Substitutions in a nanobody against a HicB family antitoxin

The target is a type II toxin-antitoxin system HicB family antitoxin from Oscillospiraceae, possibly a single domain of it: MIYSYPGCFFQRPDGKYCVVFSDLNNLAAFGSSFDQALANAVNLLAGYIYNLIMKKERIPEPSDIQTLRPYVGDGYSRAFFQTVNVDVDEYAKYYYNSKTEATVTLPRWLEEYARREQIDISAVIQAYLTERYNKQHTVG

Starting nanobody, numbered sequentially rather than by an antibody scheme: DVQLQESGGGLVQAGGSLRLSCAASGSISSFILLGWWRQAPGKEREFVARIIGKRNKTLADSVKGRFTISIDSAENTLALQMNRLKPEDTAVYYCFAFDFEQYWGQGTQVTVSS

The two are predicted to dock like this:
């Protein structure tokens, strides 16, 4: 499934880039070059949409890029809007289905509670870390 | 080092208007993203309005048609015009600026009485 969102690309004089997805709670990716920032933006967009799909939450509608106007000339080398496209299924296959194991230590009463309630501890940890990661990659 | 200072908050009756202003220590027009967030007691901070690149304005659904965000280049301020205020608009309103780093103001209280 291909998802497309307009990204606002800003370039500093030193060549660094920032990409902001205003439709996705100001999700932001950074790179030392255009190519790096775009690669990071694609990965970040894919993960963000994948998380919404897995949580069965509403996927925000993308803005019409033709209604957006690029910001030009005010302290930046380049600023423009460009559509970022991602195949969420393809990127999920490589970035979110490759799993590793970690060991956690819990107080006995909390482990017993989780087991009794049939709580999947791995799912709880993944949900929390994903939300924290996404919040760290938003502006605002 | 950027500093942001909000003003224009206060007490207003439902249906009334307020205009918030945010002054920056540097040029307000140099920021990638400027905006307003608000936080009501016991709630998480929520998005209200933003401008990206001086031209692309977005408002939260809950305030569309009632609030307007703008930049006043002559006064070097970011403004939020709030019309037809409702009790649920009661919150601390924070000015926000972004230019690869994030800057927040101290906030200004807006209280809307019924």
């Amino acid at each position: 499934m291909i998802y497309s969102y307009p990204g606002c690309f800003f370039q500093r004089p030193d060549g660094k880039y920032c990409v902001v997805f205003s439709d996705l709670n100001n999700l932001a990716a950074f790179g030392s070059s255009f190519d790096q920032a775009l690669a990071n933006a694609v990965n970040l967009l894919a993960g963000y949409i994948y998380n919404l799909i897995m949580k069965k939450e509403r996927i925000p509608e993308p803005s019409d890029i033709q209604t957006l106007r690029p910001y030009v000339g005010d302290g930046y080398s380049r600023a423009f809007f460009q559509t970022v496209n991602v195949d969420v299924d393809e990127y999920a296959k490589y970035y979110y289905n490759s799993k590793t194991e970690a060991t956690v230590t819990l107080p006995r009463w909390l482990e017993e509670y989780a087991r009794r309630e049939q709580i999947d501890i791995s799912a709880v940890i993944q949900a929390y870390l994903t939300e924290r990661y996404n919040k760290q990659h938003t502006v605002g | 080092d950027v500093q942001l200072q909000e003003s224009g908050g206060g007490l207003v009756q439902a249906g009334g208007s307020l205009r918030l202003s945010c002054a920056a220590s540097g040029s307000i027009s140099s920021f990638i993203l400027l905006g307003w967030w608000r936080q009501a007691p016991g709630k998480e901070r929520e998005f209200v309005a933003r401008i990206i690149g001086k031209r692309n304005k977005t408002l939260a659904d809950s305030v569309k048609g009632r609030f307007t965000i703008s930049i006043d280049s002559a006064e070097n301020t970011l403004a939020l015009q709030m019309n037809r205020l409702k009790p649920e608009d009661t919150a601390v309103y924070y000015c926000f600026a972004f230019d690869f780093e994030q800057y927040w103001g101290q906030g200004t209280q807006v209280t809307v009485s019924s």

All structures and binding effects here were computed, not measured.

The first step changed F to Y at binder position 96, in CDR3, and the predicted effect was negative. F96 had rested against V139 and G140 at the target's C-terminus. Tyrosine adds only a hydroxyl, yet the model could not place the variant reliably, so the cause was unclear.

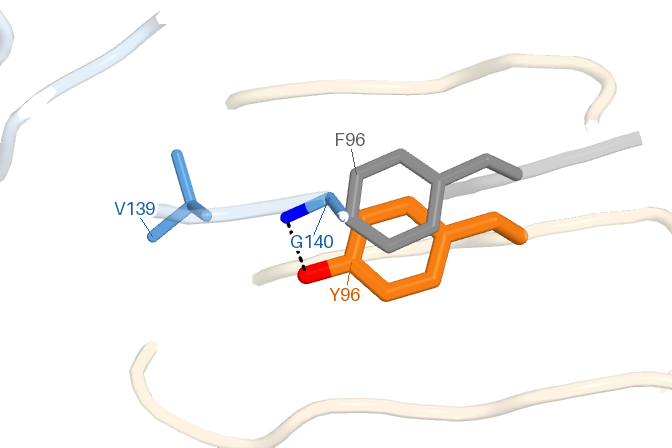
F to Y at position 96 near target V139 and G140, with the old side chain gray, the new one orange and the target blue. In every panel, a dashed line is a polar contact in that particular model; the text goes by what most predictions agree on, which may be fewer bonds.

Step two changed F to L at both positions 96 and 98, and came out behind in the prediction. The binder's F98, also in CDR3, had lain against target C18, F30 and V139. No dependable pose emerged. Leucine is hydrophobic but lacks a broad, flat face, which may have mattered at either site.

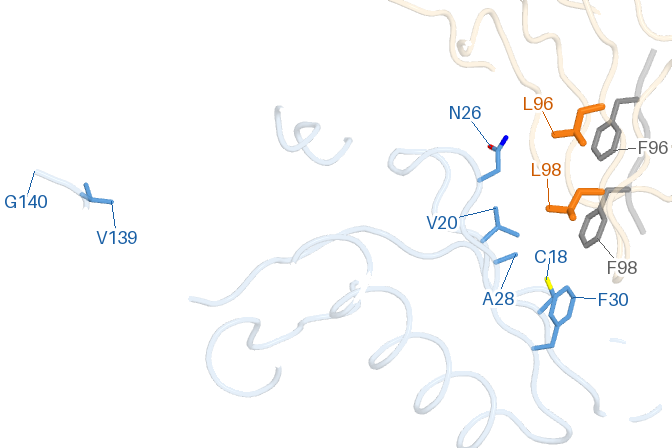
F to L at positions 96 and 98, with target C18, F30, V139 and G140.

Step three, N to T at position 56 with F to K at position 96, was less likely to bind, by the model. In CDR2, N56 had touched target L68 and F81 and hydrogen bonded to the backbone of R69. The new pose was uncertain. Threonine might have missed that bond, or lysine's charge might have suited the nonpolar V139 poorly.

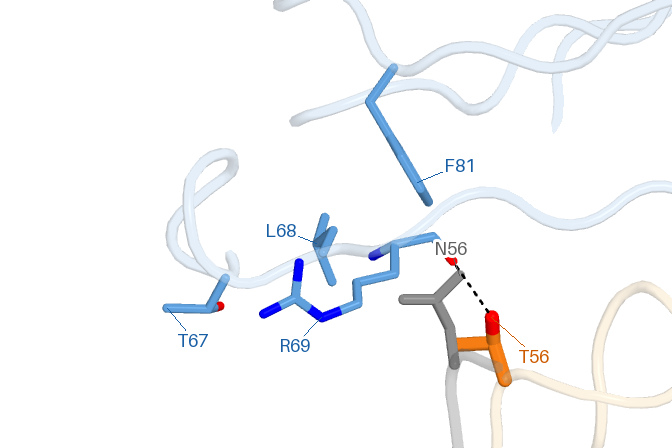
N to T at position 56, with target L68, R69 and F81.

Step four combined R to L at position 50 with F to Q at position 96, and was predicted to bind more weakly. R50, in CDR2, had hydrogen bonded to target N26 and the backbone of S22. Leucine's side chain cannot do that, and glutamine put a polar group in place of a ring. Without a trustworthy pose, their effects could not be separated.

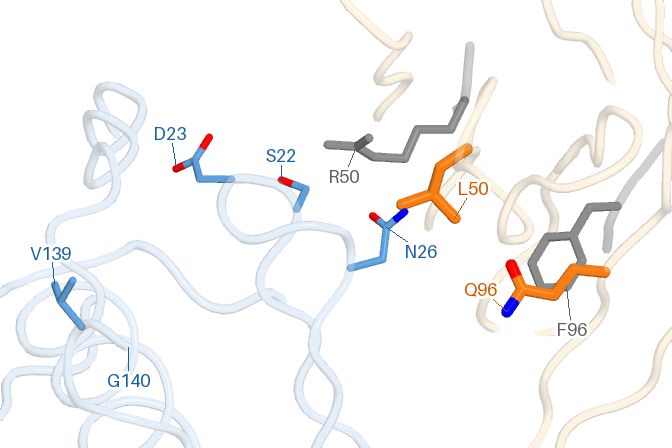
R to L at position 50 and F to Q at position 96, with target S22, N26, V139 and G140.

Step five made I to V at position 32 and R to S at position 50, and came out far ahead in the prediction. In CDR1, I32 had touched target F10 and Y76, while V32 kept only F10. S50 gave up arginine's hydrogen bonds and just grazed N26. Elsewhere, binder I52 reached target V20, binder F100 reached F10, and framework E44 formed a salt bridge with K135. Smaller side chains may have let the neighbors settle closer, though neither substitution was tested alone. Both were carried forward in the best design so far.

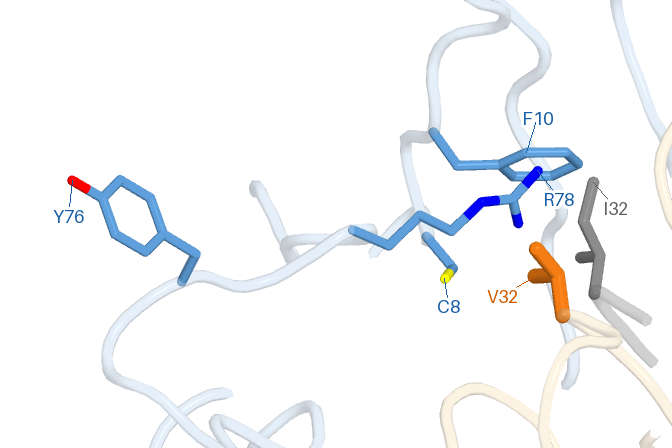
I to V at position 32, with target F10 and Y76.

In step six, V to F at position 32 was predicted to be very harmful. Valine had sat against target F10, and the variant had no convincing placement. A bulky ring probably did not fit in that space.

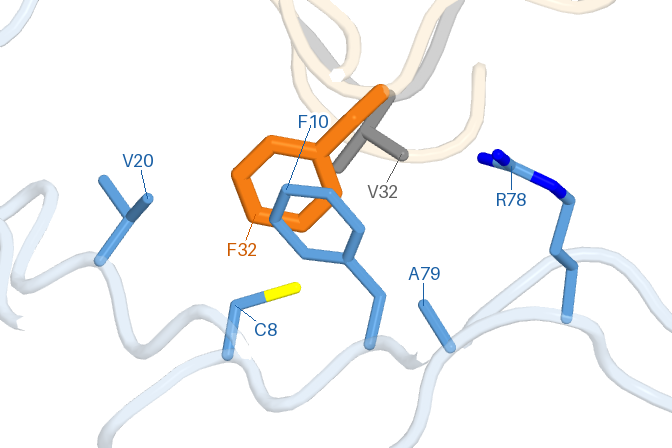
V to F at position 32, overlaid on the earlier pose, with target C8, F10 and V20.

Step seven, S to A at position 50 with F to Y at position 96, had a negative predicted effect. A50 lost serine's faint contact with target N26. This time Y96 could be placed, keeping V139 and G140 and adding a hydrogen bond to the G140 backbone. An extra bond need not mean a better design, perhaps because a polar group must shed water to form it.

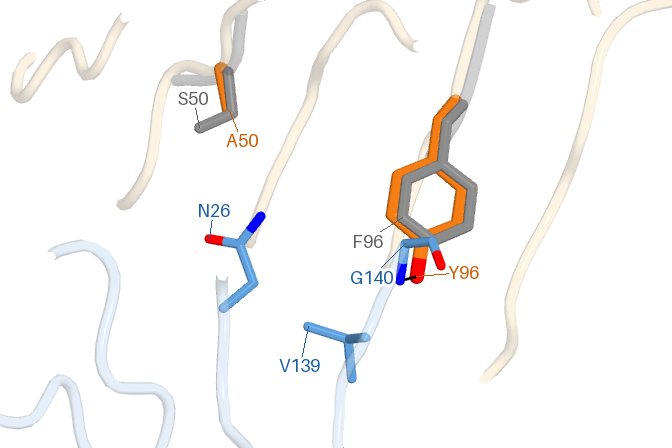
S to A at position 50 and F to Y at position 96, with target N26, V139 and G140.

Step eight changed T to P at position 58 and F to T at position 98, and was much less likely to bind, by the model. T58, in CDR2, had only brushed target S22, whereas F98 had covered F10, C18, F30 and V139. The complex could not be modelled with confidence. Threonine would cover little of that hydrophobic patch, and proline could have distorted the binder's backbone.

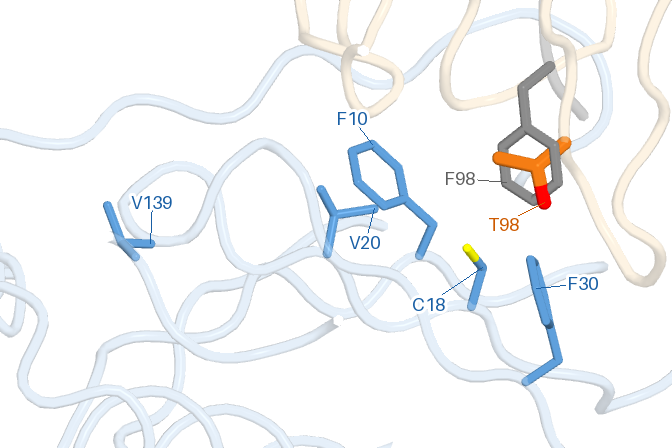
F to T at position 98, with target F10, C18, F30 and V139.

Step nine, I to S at position 52, was predicted to bind far more weakly. This CDR2 isoleucine had nestled against target C8 and V20. With no reliable new pose, the likeliest explanation was that a small polar side chain left those hydrophobic strand residues uncovered.

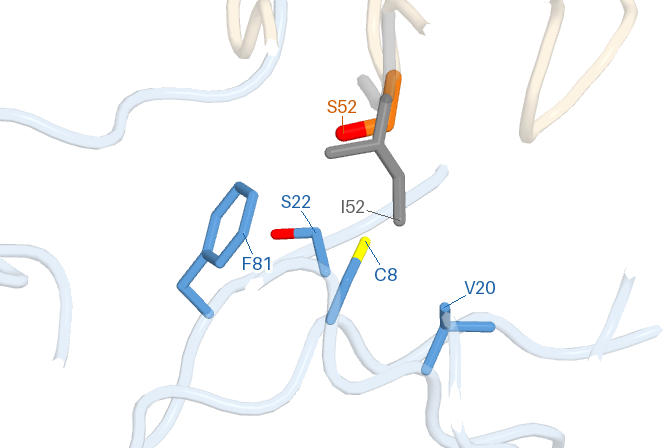
I to S at position 52, overlaid on the earlier pose, with target C8 and V20.

For step ten, N to T at position 56 with F to Y at position 98, the predicted effect was strongly negative. N56 had been touching target L68 and F81, and the new arrangement was unresolved. A hydroxyl might have been unwelcome in the nonpolar patch under F98, but the threonine could equally have been responsible.

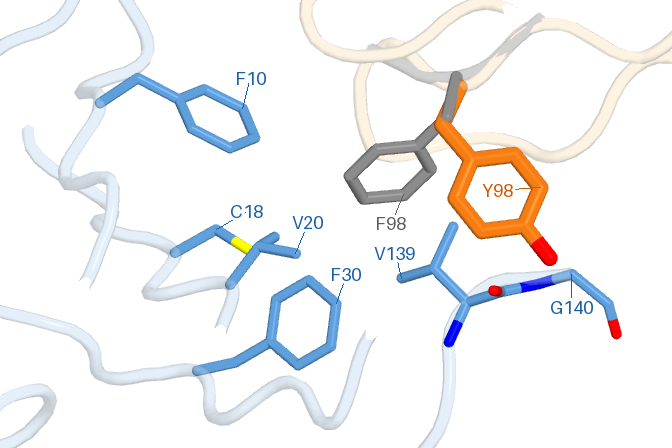
F to Y at position 98, overlaid on the earlier pose, with target F10, C18, F30 and V139.

Step eleven changed V to T at position 32 and fell far behind in the prediction, without a credible pose. Threonine has nearly valine's shape, with a hydroxyl replacing one methyl. Together with step six, this suggested that the spot beside target F10 needed a side chain both compact and nonpolar.

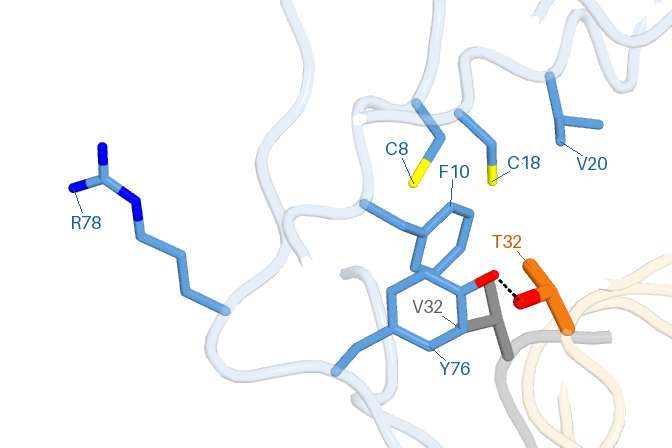
V to T at position 32, with target C8, F10 and V20.

In step twelve, F to M at position 100 was predicted to be harmful. This CDR3 ring had spread across target F10, R12, K16, Y17, C18 and F30. Methionine lay against P13 and D14 instead, with its backbone hydrogen bonding to R12. The flexible chain apparently could not replace the ring's broad packing.

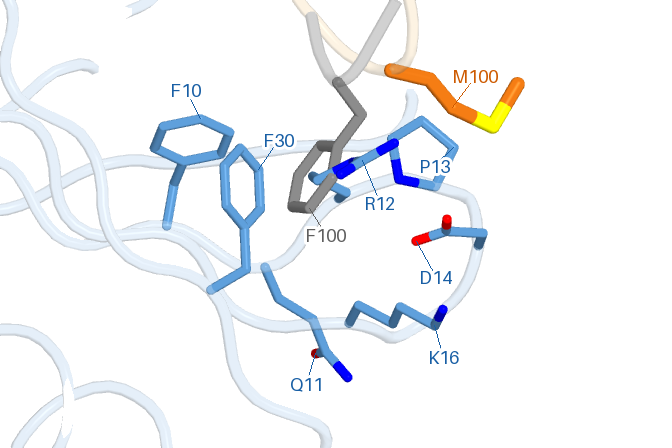
F to M at position 100, with target F10, R12, P13, D14 and F30.

Step thirteen, S to K at position 30 with F to S at position 100, was predicted to bind more weakly. Binder position 30, in CDR1, had no lasting target contact before or after. S100 traded the ring's packing for a hydrogen bond to target Q11, and the binder shifted. That fitted step twelve, although a contribution from lysine could not be excluded.

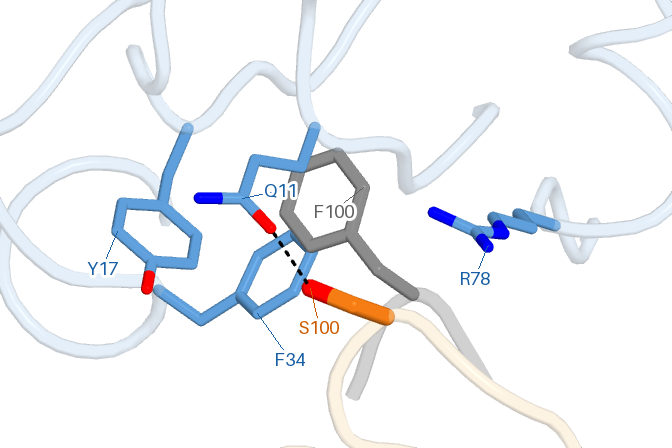
F to S at position 100, with the old binder overlaid on the new pose, near target Q11 and Y17.

Step fourteen changed R to E at position 55, in CDR2, and was predicted to be helpful. Both side chains lay against target R69. The binder's I52 lost its contact with V20, and its K54 lost Y71, so added packing did not explain the gain. Removing a positive charge beside the target's arginine plausibly did, although no salt bridge appeared. E55 joined the best design so far.

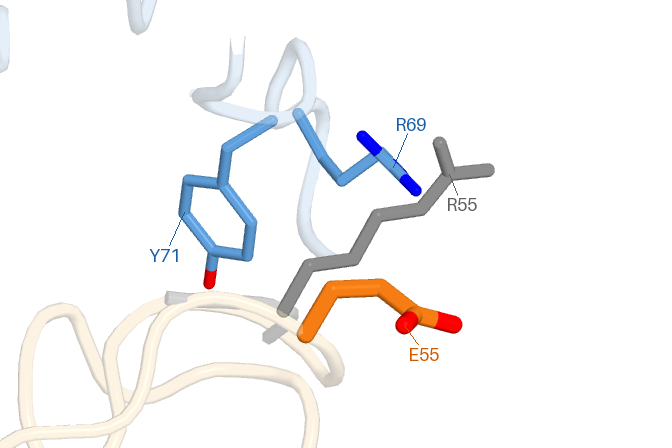
R to E at position 55, with target R69 and Y71.

Step fifteen paired F to V at position 31 with S to V at position 50, and the predicted effect was strongly negative. In CDR1, V31 lost the ring's slight touch on target Y71, while V50 pressed against N26. Binder L33 gained N26 and I52 gained V20 and S22, but F100 lost F10 and K16. Those gains may have cost the CDR3 ring its fit, or F31 may have been supporting its own loop.

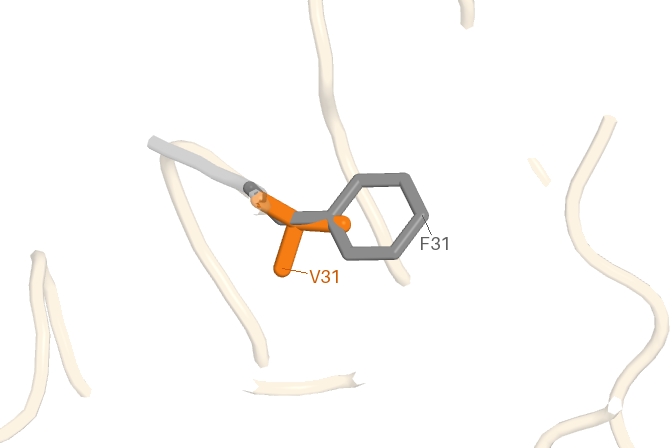
F to V at position 31, with no target residue close enough to draw.

Step sixteen, S to L at position 29 with L to R at position 33, both in CDR1, came out far behind in the prediction. The backbone of S29 had hydrogen bonded to target Y71, and L33 had lightly touched V20 and N26. The model settled on no clear pose. Leucine might have disturbed the loop, or arginine might have been too large and charged beside V20.

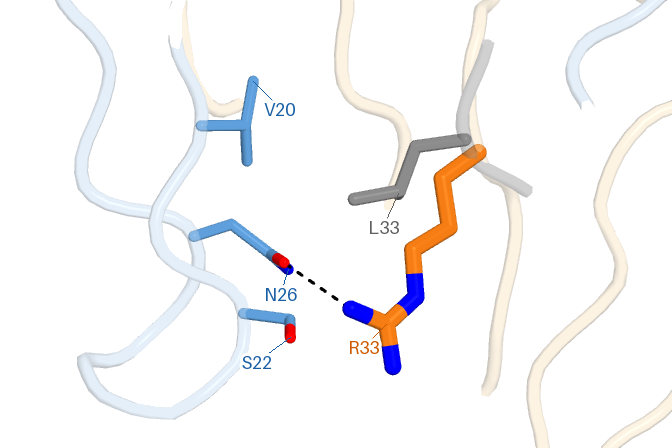
L to R at position 33, with target V20, S22 and N26.

Step seventeen changed E to Q at position 55 and N to F at position 56, and was predicted to bind more tightly. N56 had been touching target L68, R69 and F81 and hydrogen bonding to the R69 backbone. Now Q55 supplied a bond to that backbone and touched L68, while F56 spread over S22, S63, I65, L68 and F81. In CDR1, S29 gained a backbone-to-backbone bond with target D74, V32 reached S77, and L33 reached F10. The pair seemed to share the work, with the amide bonding and the ring covering a largely hydrophobic patch. Both entered the best design so far.

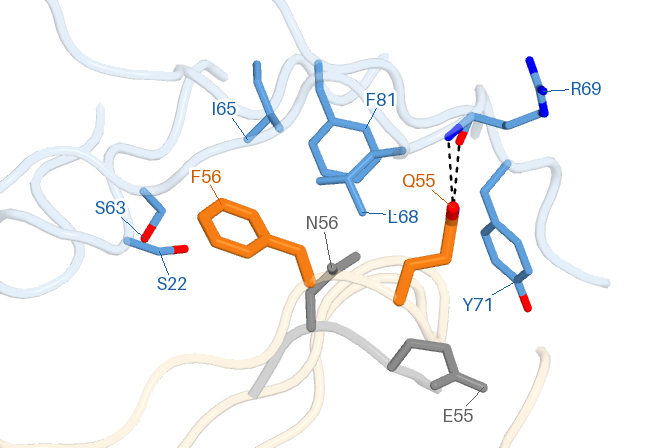
E to Q at position 55 and N to F at position 56, with target I65, L68, R69 and F81.

Step eighteen, S to N at position 30 with T to N at position 58, was less likely to bind, by the model. Binder S30 had rested on target D74, whereas N30 only skimmed D74 and Y76. N58 replaced packing against S22 with a hydrogen bond to its backbone, and Q55 reached F81. However, S29 lost its bond to D74 and F100 lost K16, which may have outweighed those gains.

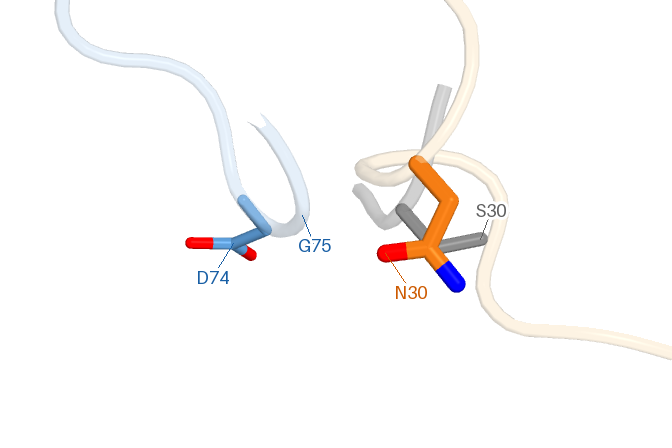
S to N at position 30, with target D74 and G75.

The best design overall came from step seventeen, carrying V32, S50, Q55 and F56. It was far ahead of the start in the prediction, with a moderately confident interface: DVQLQESGGGLVQAGGSLRLSCAASGSISSFVLLGWWRQAPGKEREFVASIIGKQFKTLADSVKGRFTISIDSAENTLALQMNRLKPEDTAVYYCFAFDFEQYWGQGTQVTVSS

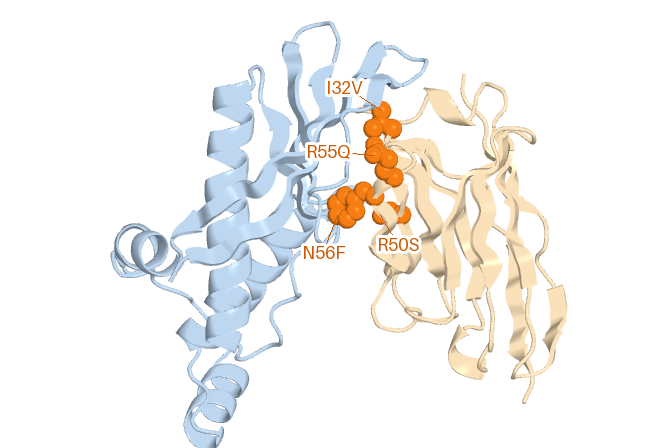
The final complex, with the target pale blue, the binder pale orange and side chains differing from the start as orange spheres.

The predictions favored hydrophobic coverage of the target's strands. Binder F98 and F100 covered F10, C18 and F30, I52 met C8, F10 and F81, and compact, nonpolar V32 sat beside F10. Binder F96 rested on V139 and G140, and every variant replacing it fell behind. Near the target's I65, L68 and R69, the favored pair was an aromatic ring at binder position 56 and a neutral hydrogen-bonding side chain at 55. Serine was favored at position 50, though never tested alone. At the edges, binder S27 and S29 bonded to target D74, while binder E44 and D61 formed salt bridges with target K135 and R58.

The predictions argued against bulk or polarity at binder position 32, a small polar residue at 52, a positive charge at 55, and giving up the CDR3 phenylalanines, even in exchange for a new hydrogen bond.